Q: The target is a pentapeptide repeat family protein from Cyanophyceae.

Target sequence: MPRVTTAEELLAEYAAGERNFQESNLVGVDLVRATLQGANLRGANLSFGKLSGINLQEADLRGADLSSANLMGANLRGANLWEANLIGADLSFADLREANLHGAYLWEAKLTRAQLQGSDLSGAKIGGAVLTGADLSGAILPDGTVQPWAAPSASKAE

Starting binder: GIDFKRKLSEEEVLKYFKEFLKKFTDEHFEKYKKKRKELSKKYKDPHEVRVAILRAMYDILKE

Co-folded model of the target and the binder:
């Protein structure tokens, strides 16, 4: 199983059609605005990564270590973050719509103005997380309850 | 027992993080919170930071 250790190696393999980078050691990697849509990064170490604006749409990040990563504005729509380590990660303005965050470790994560519509946060650990301005419409909340989608009608019901 | 005196590989650190996180509660996190912030500033090498954080988690879980 190929394991990559640098941004250059990763991006060259991805451009060549490789998608399987599971358990790769990418600590502190600079992948700002990189395109890794659909990549398999299961169990990869991306801690302290410079990942702002990265496209990880529909990526497999189950059990990945993203602790202390800068993910500001990242595209994580539909990503599988099941039991991912996101402790202290900056996910401000990230697109997490329909992401699977079941059991994810989000202690002290910044989710300021993150898009979380339709995401699964059941079992997630969110102590100290900043959710200011985050949109949780349709999300499964950490306690397993479902936040309703915003009603199309205005707040003054008739 | 984990022997923190030897140099843990990045793979070992990741394995132990996963094991400890499954046992960690919000109360455990509150005990370690200040320590984690301090340790993240103490070292330039991300691996050294992660080993130090792992040791702090281990100590908290043994309490």
């Amino acid at each position: 199983m190929p394991r990559v250790t640098t941004a250059e190696e990763l991006l060259a393999e991805y451009a060549a059609g490789e998608r399987n980078f599971q358990e790769s050691n990418l600590v502190g990697v600079d992948l700002v605005r990189a395109t890794l849509q659909g990549a398999n990064l299961r169990g990869a170490n991306l801690s302290f990564g410079k990942l702002s604006g990265i496209n990880l749409q529909e990526a497999d990040l189950r059990g990945a270590d993203l602790s202390s990563a800068n993910l500001m504005g990242a595209n994580l729509r539909g990503a599988n973050l099941w039991e991912a380590n996101l402790i202290g990660a900056d996910l401000s303005f990230a697109d997490l719509r329909e992401a699977n965050l079941h059991g994810a470790y989000l202690w002290e994560a910044k989710l300021t103005r993150a898009q979380l519509q339709g995401s699964d946060l059941s079992g997630a650990k969110i102590g100290g997380a900043v959710l200011t301005g985050a949109d949780l419409s349709g999300a499964i909340l950490p306690d397993g309850t479902v936040q309703p989608w915003a009603a199309p009608s205005a707040s003054k019901a008739e | 027992g984990i022997d923190f005196k030897r140099k843990l590989s990045e793979e070992e650190v990741l394995k132990y993080f996963k094991e400890f996180l499954k046992k960690f509660t919000d109360e455990h996190f509150e005990k370690y919170k200040k320590k984690r912030k301090e340790l993240s500033k103490k070292y330039k090498d991300p691996h050294e930071v992660r080993v130090a954080i792992l040791r702090a988690m281990y100590d908290i879980l043994k309490e």

A: All structures and binding outcomes here are computed predictions, not measurements.

Q: Do threonine in place of Glu10 and isoleucine in place of Phe29 in the binder reduce binding?

A: Yes, they reduce predicted binding, so the starting design remains the parent. Glu10, in helix 1, hydrogen-bonds to target Asn25, while Phe29, in helix 2, rests against target Ile87, Trp107 and Glu108. The variant cannot be placed reliably, and neither replacement can be blamed alone.

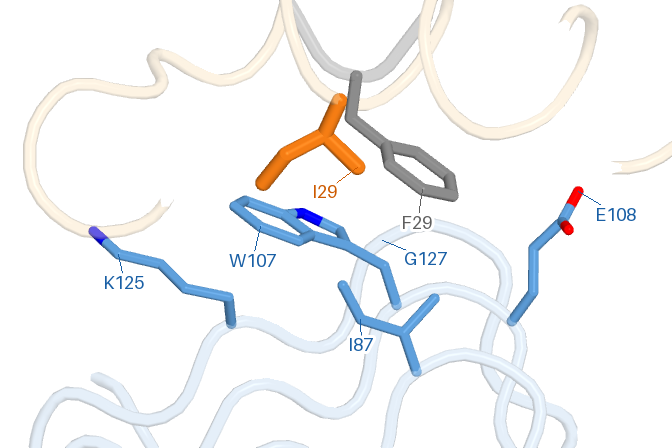
Isoleucine in place of Phe29, overlaid on the parent's pose, with the old side chain gray, the new one orange and target residues including Ile87, Trp107 and Glu108 blue. Only one of the repeated predictions is pictured each time, with dashes for its possible hydrogen bonds; the text follows the consensus of the predictions, so the two can differ.

Q: Does serine in place of Leu14 disrupt the binder's association with the target?

A: No, it is predicted to promote association, and this variant becomes the parent. In helix 1, leucine lies against target Asp65, whereas serine hydrogen-bonds to target Asn45, suggesting that this spot suits a polar group. Binder Arg50 also gains a hydrogen bond to target Ser47, and binder Glu10 switches its own from target Asn25 to Asn45, though binder Lys33 loses a salt bridge to target Glu108.

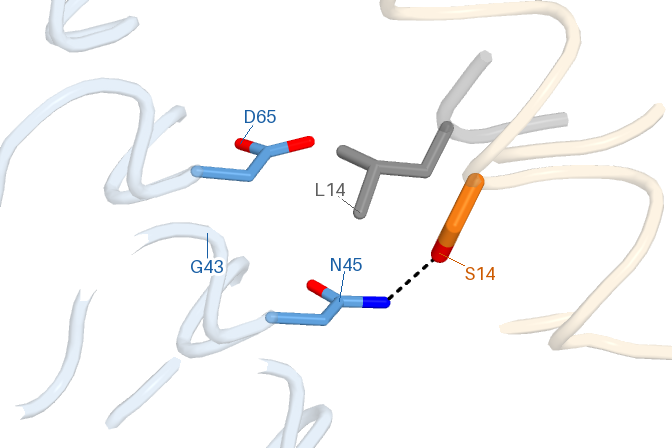
Serine in place of Leu14, with target Gly43, Asn45 and Asp65.

Q: If the binder carried glutamine in place of Ser14 and methionine in place of Phe17, would binding get stronger?

A: Yes, modelled binding strengthens, and both replacements carry forward. Glutamine gives up serine's hydrogen bond but reaches both target Asn45 and Asp65. Met17 just grazes that aspartate, where Phe17 has no consistent contact. Their separate contributions are unknown.

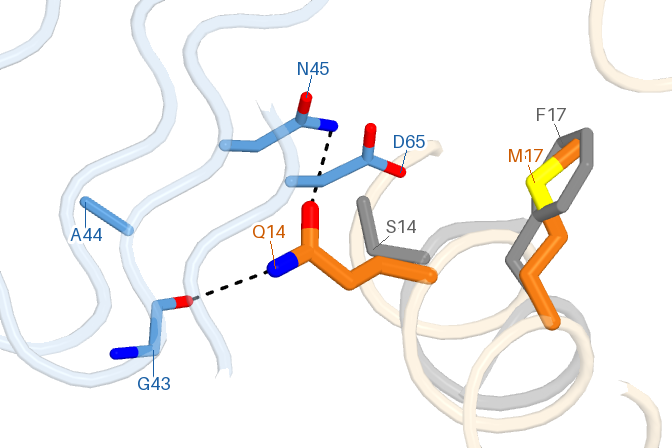
Glutamine in place of Ser14 and methionine in place of Phe17, with target Asn45 and Asp65.

Q: Is the variant with tryptophan in place of Leu21 and tyrosine in place of Lys37 a gain or a loss?

A: A large predicted loss, so the parent stays. Binder Leu21 nestles against target Asn85 and Tyr105, while binder Lys37 only brushes target Glu108. Tryptophan may be too bulky here, but with paired replacements and no dependable bound structure, that is conjecture.

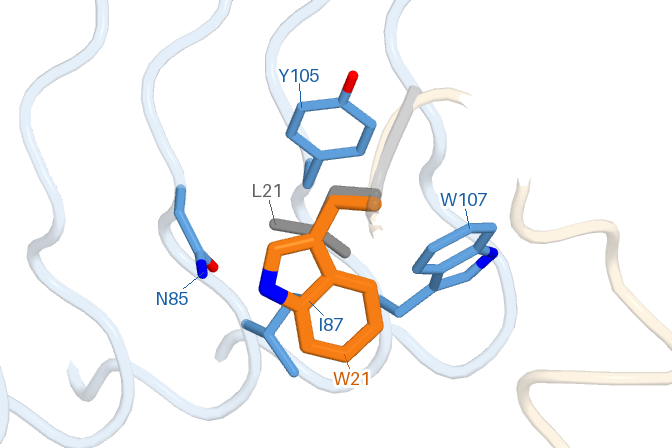
Tryptophan in place of Leu21, with target Asn85, Ile87, Tyr105 and Trp107.

Q: Would the variant with leucine in place of Pro46 bind more weakly than the parent, or more strongly?

A: More strongly, by prediction, making it the new parent. In helix 3 of the previous parent, proline meets only target Phe48; leucine reaches target Val27 too. The longer nonpolar side chain probably covers this hydrophobic patch better.

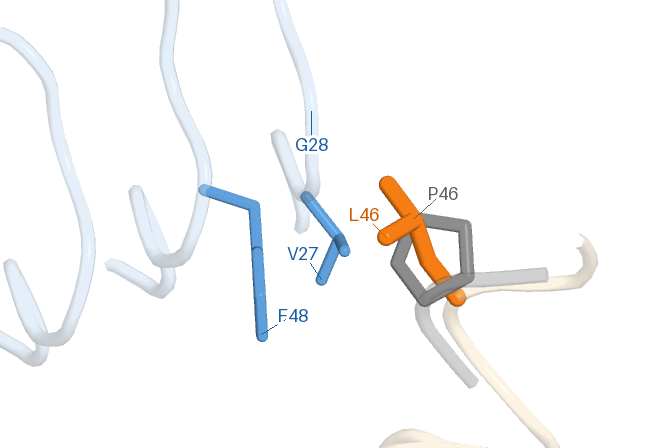
Leucine in place of Pro46, with target Val27, Gly28 and Phe48.

Q: Does lysine in place of binder Arg50 reduce binding?

A: Yes, computed binding falls, so arginine stays. Both side chains reach from helix 3 to form a hydrogen bond with target Ser47 and a salt bridge with target Asp65, but lysine loses the packing against target Val27 and Phe48. Arginine's broad, flat tip apparently offers more than charge.

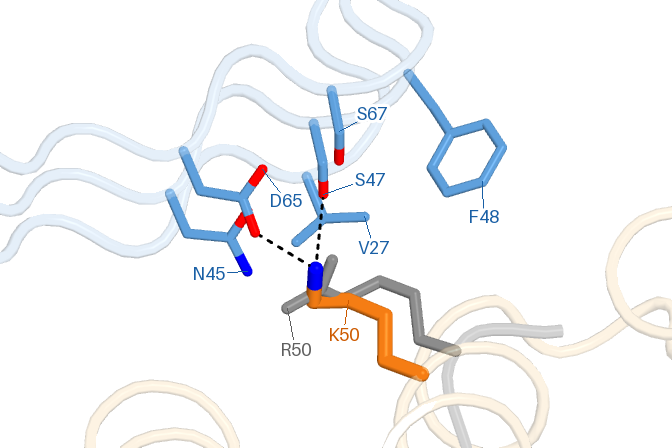
Lysine in place of Arg50, with target Val27, Ser47, Phe48 and Asp65.

Q: Does asparagine in place of binder Gln14 disrupt association?

A: Yes, association is predicted to weaken, and the parent stands. Asparagine hydrogen-bonds to target Asn45 but no longer touches target Asp65. It carries the same amide on a shorter chain, so reach may matter.

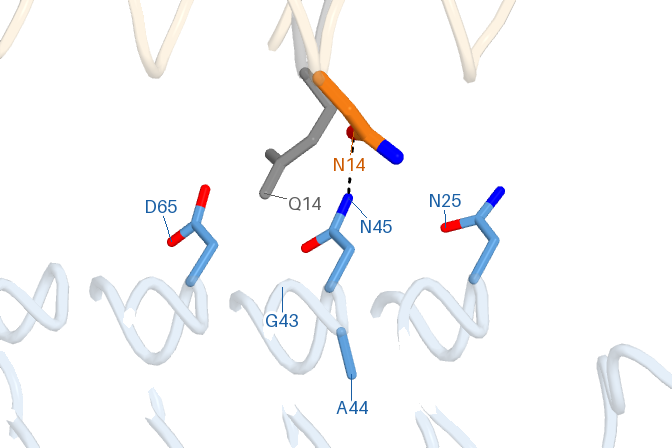
Asparagine in place of Gln14, with target Asn25, Asn45 and Asp65.

Q: If the binder carried arginine in place of Gln14, would binding get stronger?

A: No, it is expected to weaken instead, so glutamine remains. Arginine still touches target Asn45, and adds a salt bridge to target Glu23 and a hydrogen bond to the target's Gly43 backbone. However, it leaves target Asp65, and binder Lys18 loses its own bridge to Glu23. The new charge pair may merely displace an existing one.

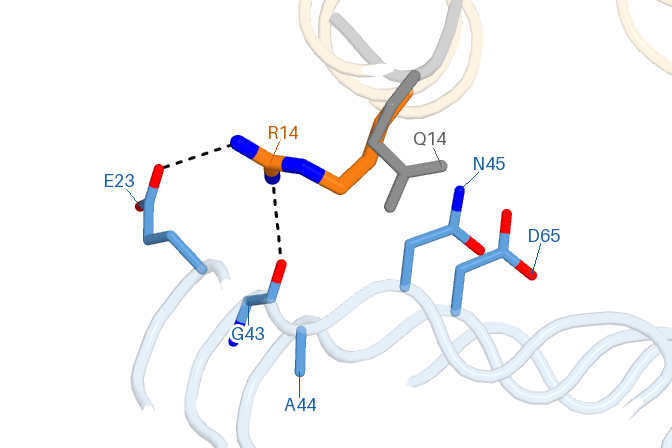
Arginine in place of Gln14, with target Glu23, Gly43, Asn45 and Asp65.

Q: Is proline in place of binder Arg50 a gain or a loss?

A: A large loss in the predictions, leaving the parent unchanged. Proline keeps none of arginine's contacts with target Val27, Ser47, Phe48 and Asp65, and may also distort helix 3. New packing between binder His47 and target Phe48 does not compensate.

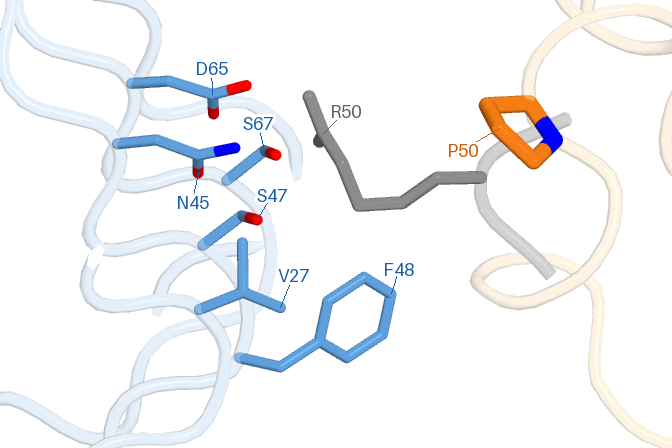
Proline in place of Arg50, with target Val27, Ser47, Phe48 and Asp65.

Q: Would the variant with arginine in place of Leu46 bind more weakly or more strongly?

A: More weakly, as modelled, so leucine is kept. Both lie against target Val27 and Phe48, so the contacts alone do not explain it. A charged group plausibly suits this nonpolar surface less well.

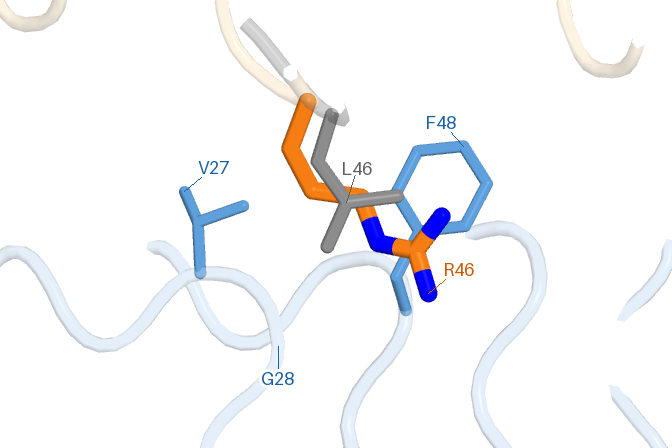
Arginine in place of Leu46, with target Val27, Gly28 and Phe48.

Q: Do arginine in place of Lys18 and alanine in place of Arg50 in the binder reduce binding?

A: Yes, predicted binding drops sharply, and neither is kept. Position 18 trades its salt bridge to target Glu23 and hydrogen bond to the target's Gly43 backbone for contact with target Gly63. Alanine loses all of Arg50's contacts. That fits the other losses at position 50, though both replacements may contribute.

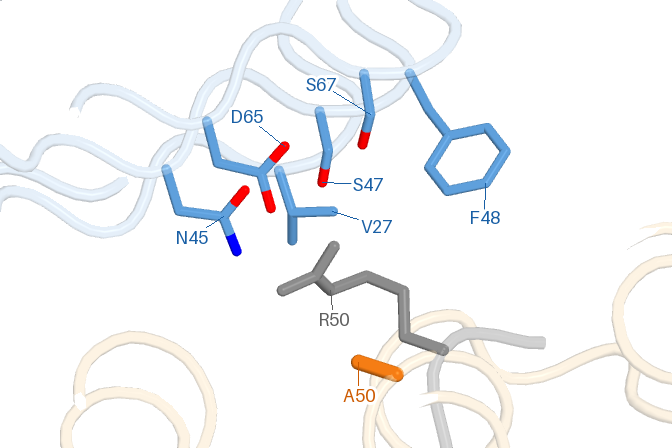
Alanine in place of Arg50, with target Val27, Ser47, Phe48 and Asp65.

Q: Does lysine in place of binder Arg6 disrupt association?

A: No, computed association is essentially unaffected, and the parent stays. Neither side chain at this loop position makes lasting contact with the target.

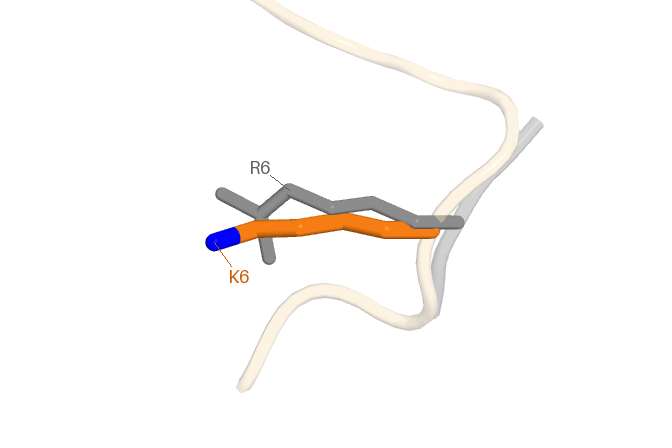
Lysine in place of Arg6, with no target residue near enough to show.

Q: If the binder carried tyrosine in place of Thr25 and tryptophan in place of Phe29, would binding get stronger?

A: No, it is predicted to weaken greatly, so the parent stands. Thr25, in a binder loop, skims target Trp107, while Phe29 fits against target Ile87, Trp107 and Glu108. Larger rings might crowd this area, but the variant's placement is uncertain and neither replacement is isolated.

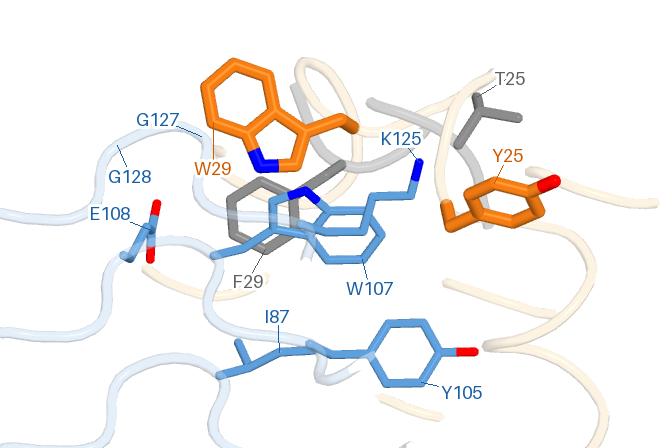
Tyrosine in place of Thr25 and tryptophan in place of Phe29, with target Ile87, Tyr105, Trp107 and Glu108.

Q: Is isoleucine in place of binder Ser40 a gain or a loss?

A: A predicted gain, and this variant becomes the parent. From helix 2, serine hardly reaches target Phe48, whereas isoleucine settles against it, probably extending the hydrophobic cover from binder Leu46 and Val49. Binder Lys37 also gains a salt bridge to target Glu108.

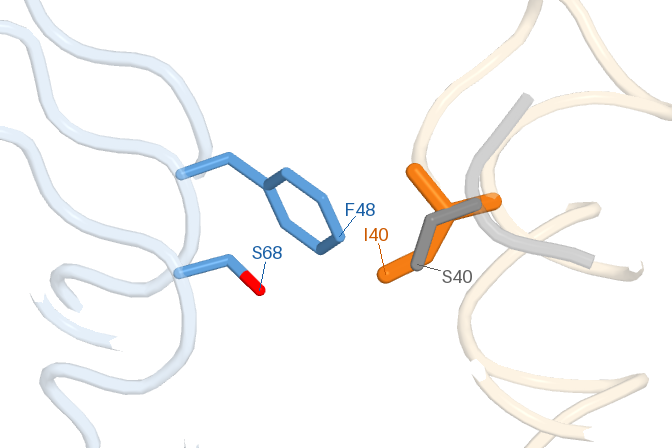
Isoleucine in place of Ser40, with target Phe48 and Ser68.

Q: Would the variant with arginine in place of Lys22 bind more weakly or more strongly?

A: Probably neither; predicted binding is roughly equal, so lysine stays. At this helix 1 position, lysine only grazes target Glu83 and Tyr105, and arginine only the latter, so little seems at stake.

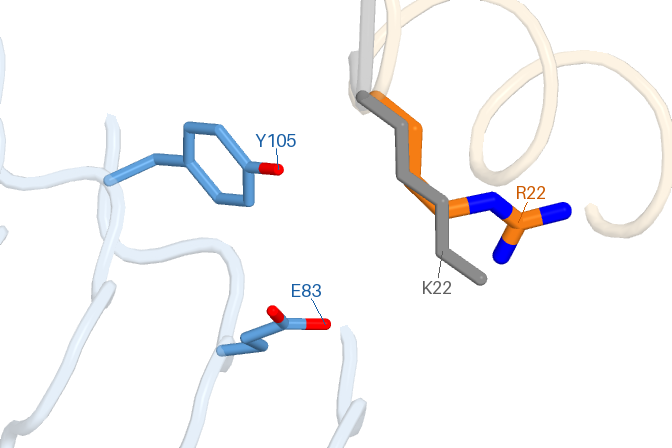
Arginine in place of Lys22, with target Glu83 and Tyr105.

Q: Do arginines in place of binder Asp26 and Lys33 reduce binding?

A: Yes, modelled binding declines, and the parent is retained. In helix 2, Asp26 hydrogen-bonds to target Trp107, whereas Arg26 merely brushes target Trp107 and Gly127. Position 33 keeps its salt bridge to target Glu108. The lost hydrogen bond is a plausible cause, although the paired replacements leave that unproven.

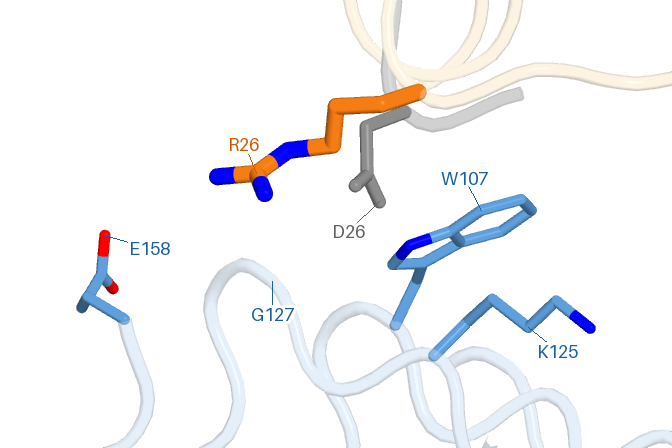
Arginine in place of Asp26, with target Trp107, Lys125 and Gly127.

Q: Which design comes out best overall?

A: The binder carrying Gln14, Met17, Ile40 and Leu46, which has a confidently modelled interface and is predicted to bind far better than the start.

Final binder: GIDFKRKLSEEEVQKYMKEFLKKFTDEHFEKYKKKRKELIKKYKDLHEVRVAILRAMYDILKE

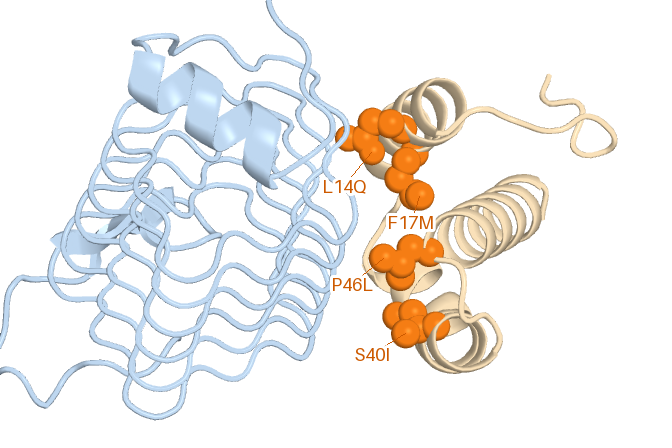
The final complex, with the target pale blue, the binder pale orange and side chains differing from the start as orange spheres.

Q: What does this target want from a binder?

A: The predictions favor nonpolar side chains around target Phe48, supplied by binder Ile40, Leu46 and Val49. Beside them, they favor arginine at binder position 50, combining packing with bonds to target Ser47 and Asp65, and glutamine at 14, neutral, polar and long enough to span target Asn45 and Asp65.

Binder Leu21, Phe24 and Phe29 cover the target's Ile87, Tyr105 and Trp107 region. Hydrogen bonds link binder Glu10, Asp26 and Arg36 to target Asn45, Trp107 and Ser68 respectively, while binder Lys33 and Lys37 pair with target Glu108. No variant isolates these positions, so their individual importance is less certain.

Above all, the predictions favor keeping Arg50. They also disfavor arginine or proline at 46, asparagine or arginine at 14, and the paired replacements that bring bulky aromatics to 21 and 37 or to 25 and 29.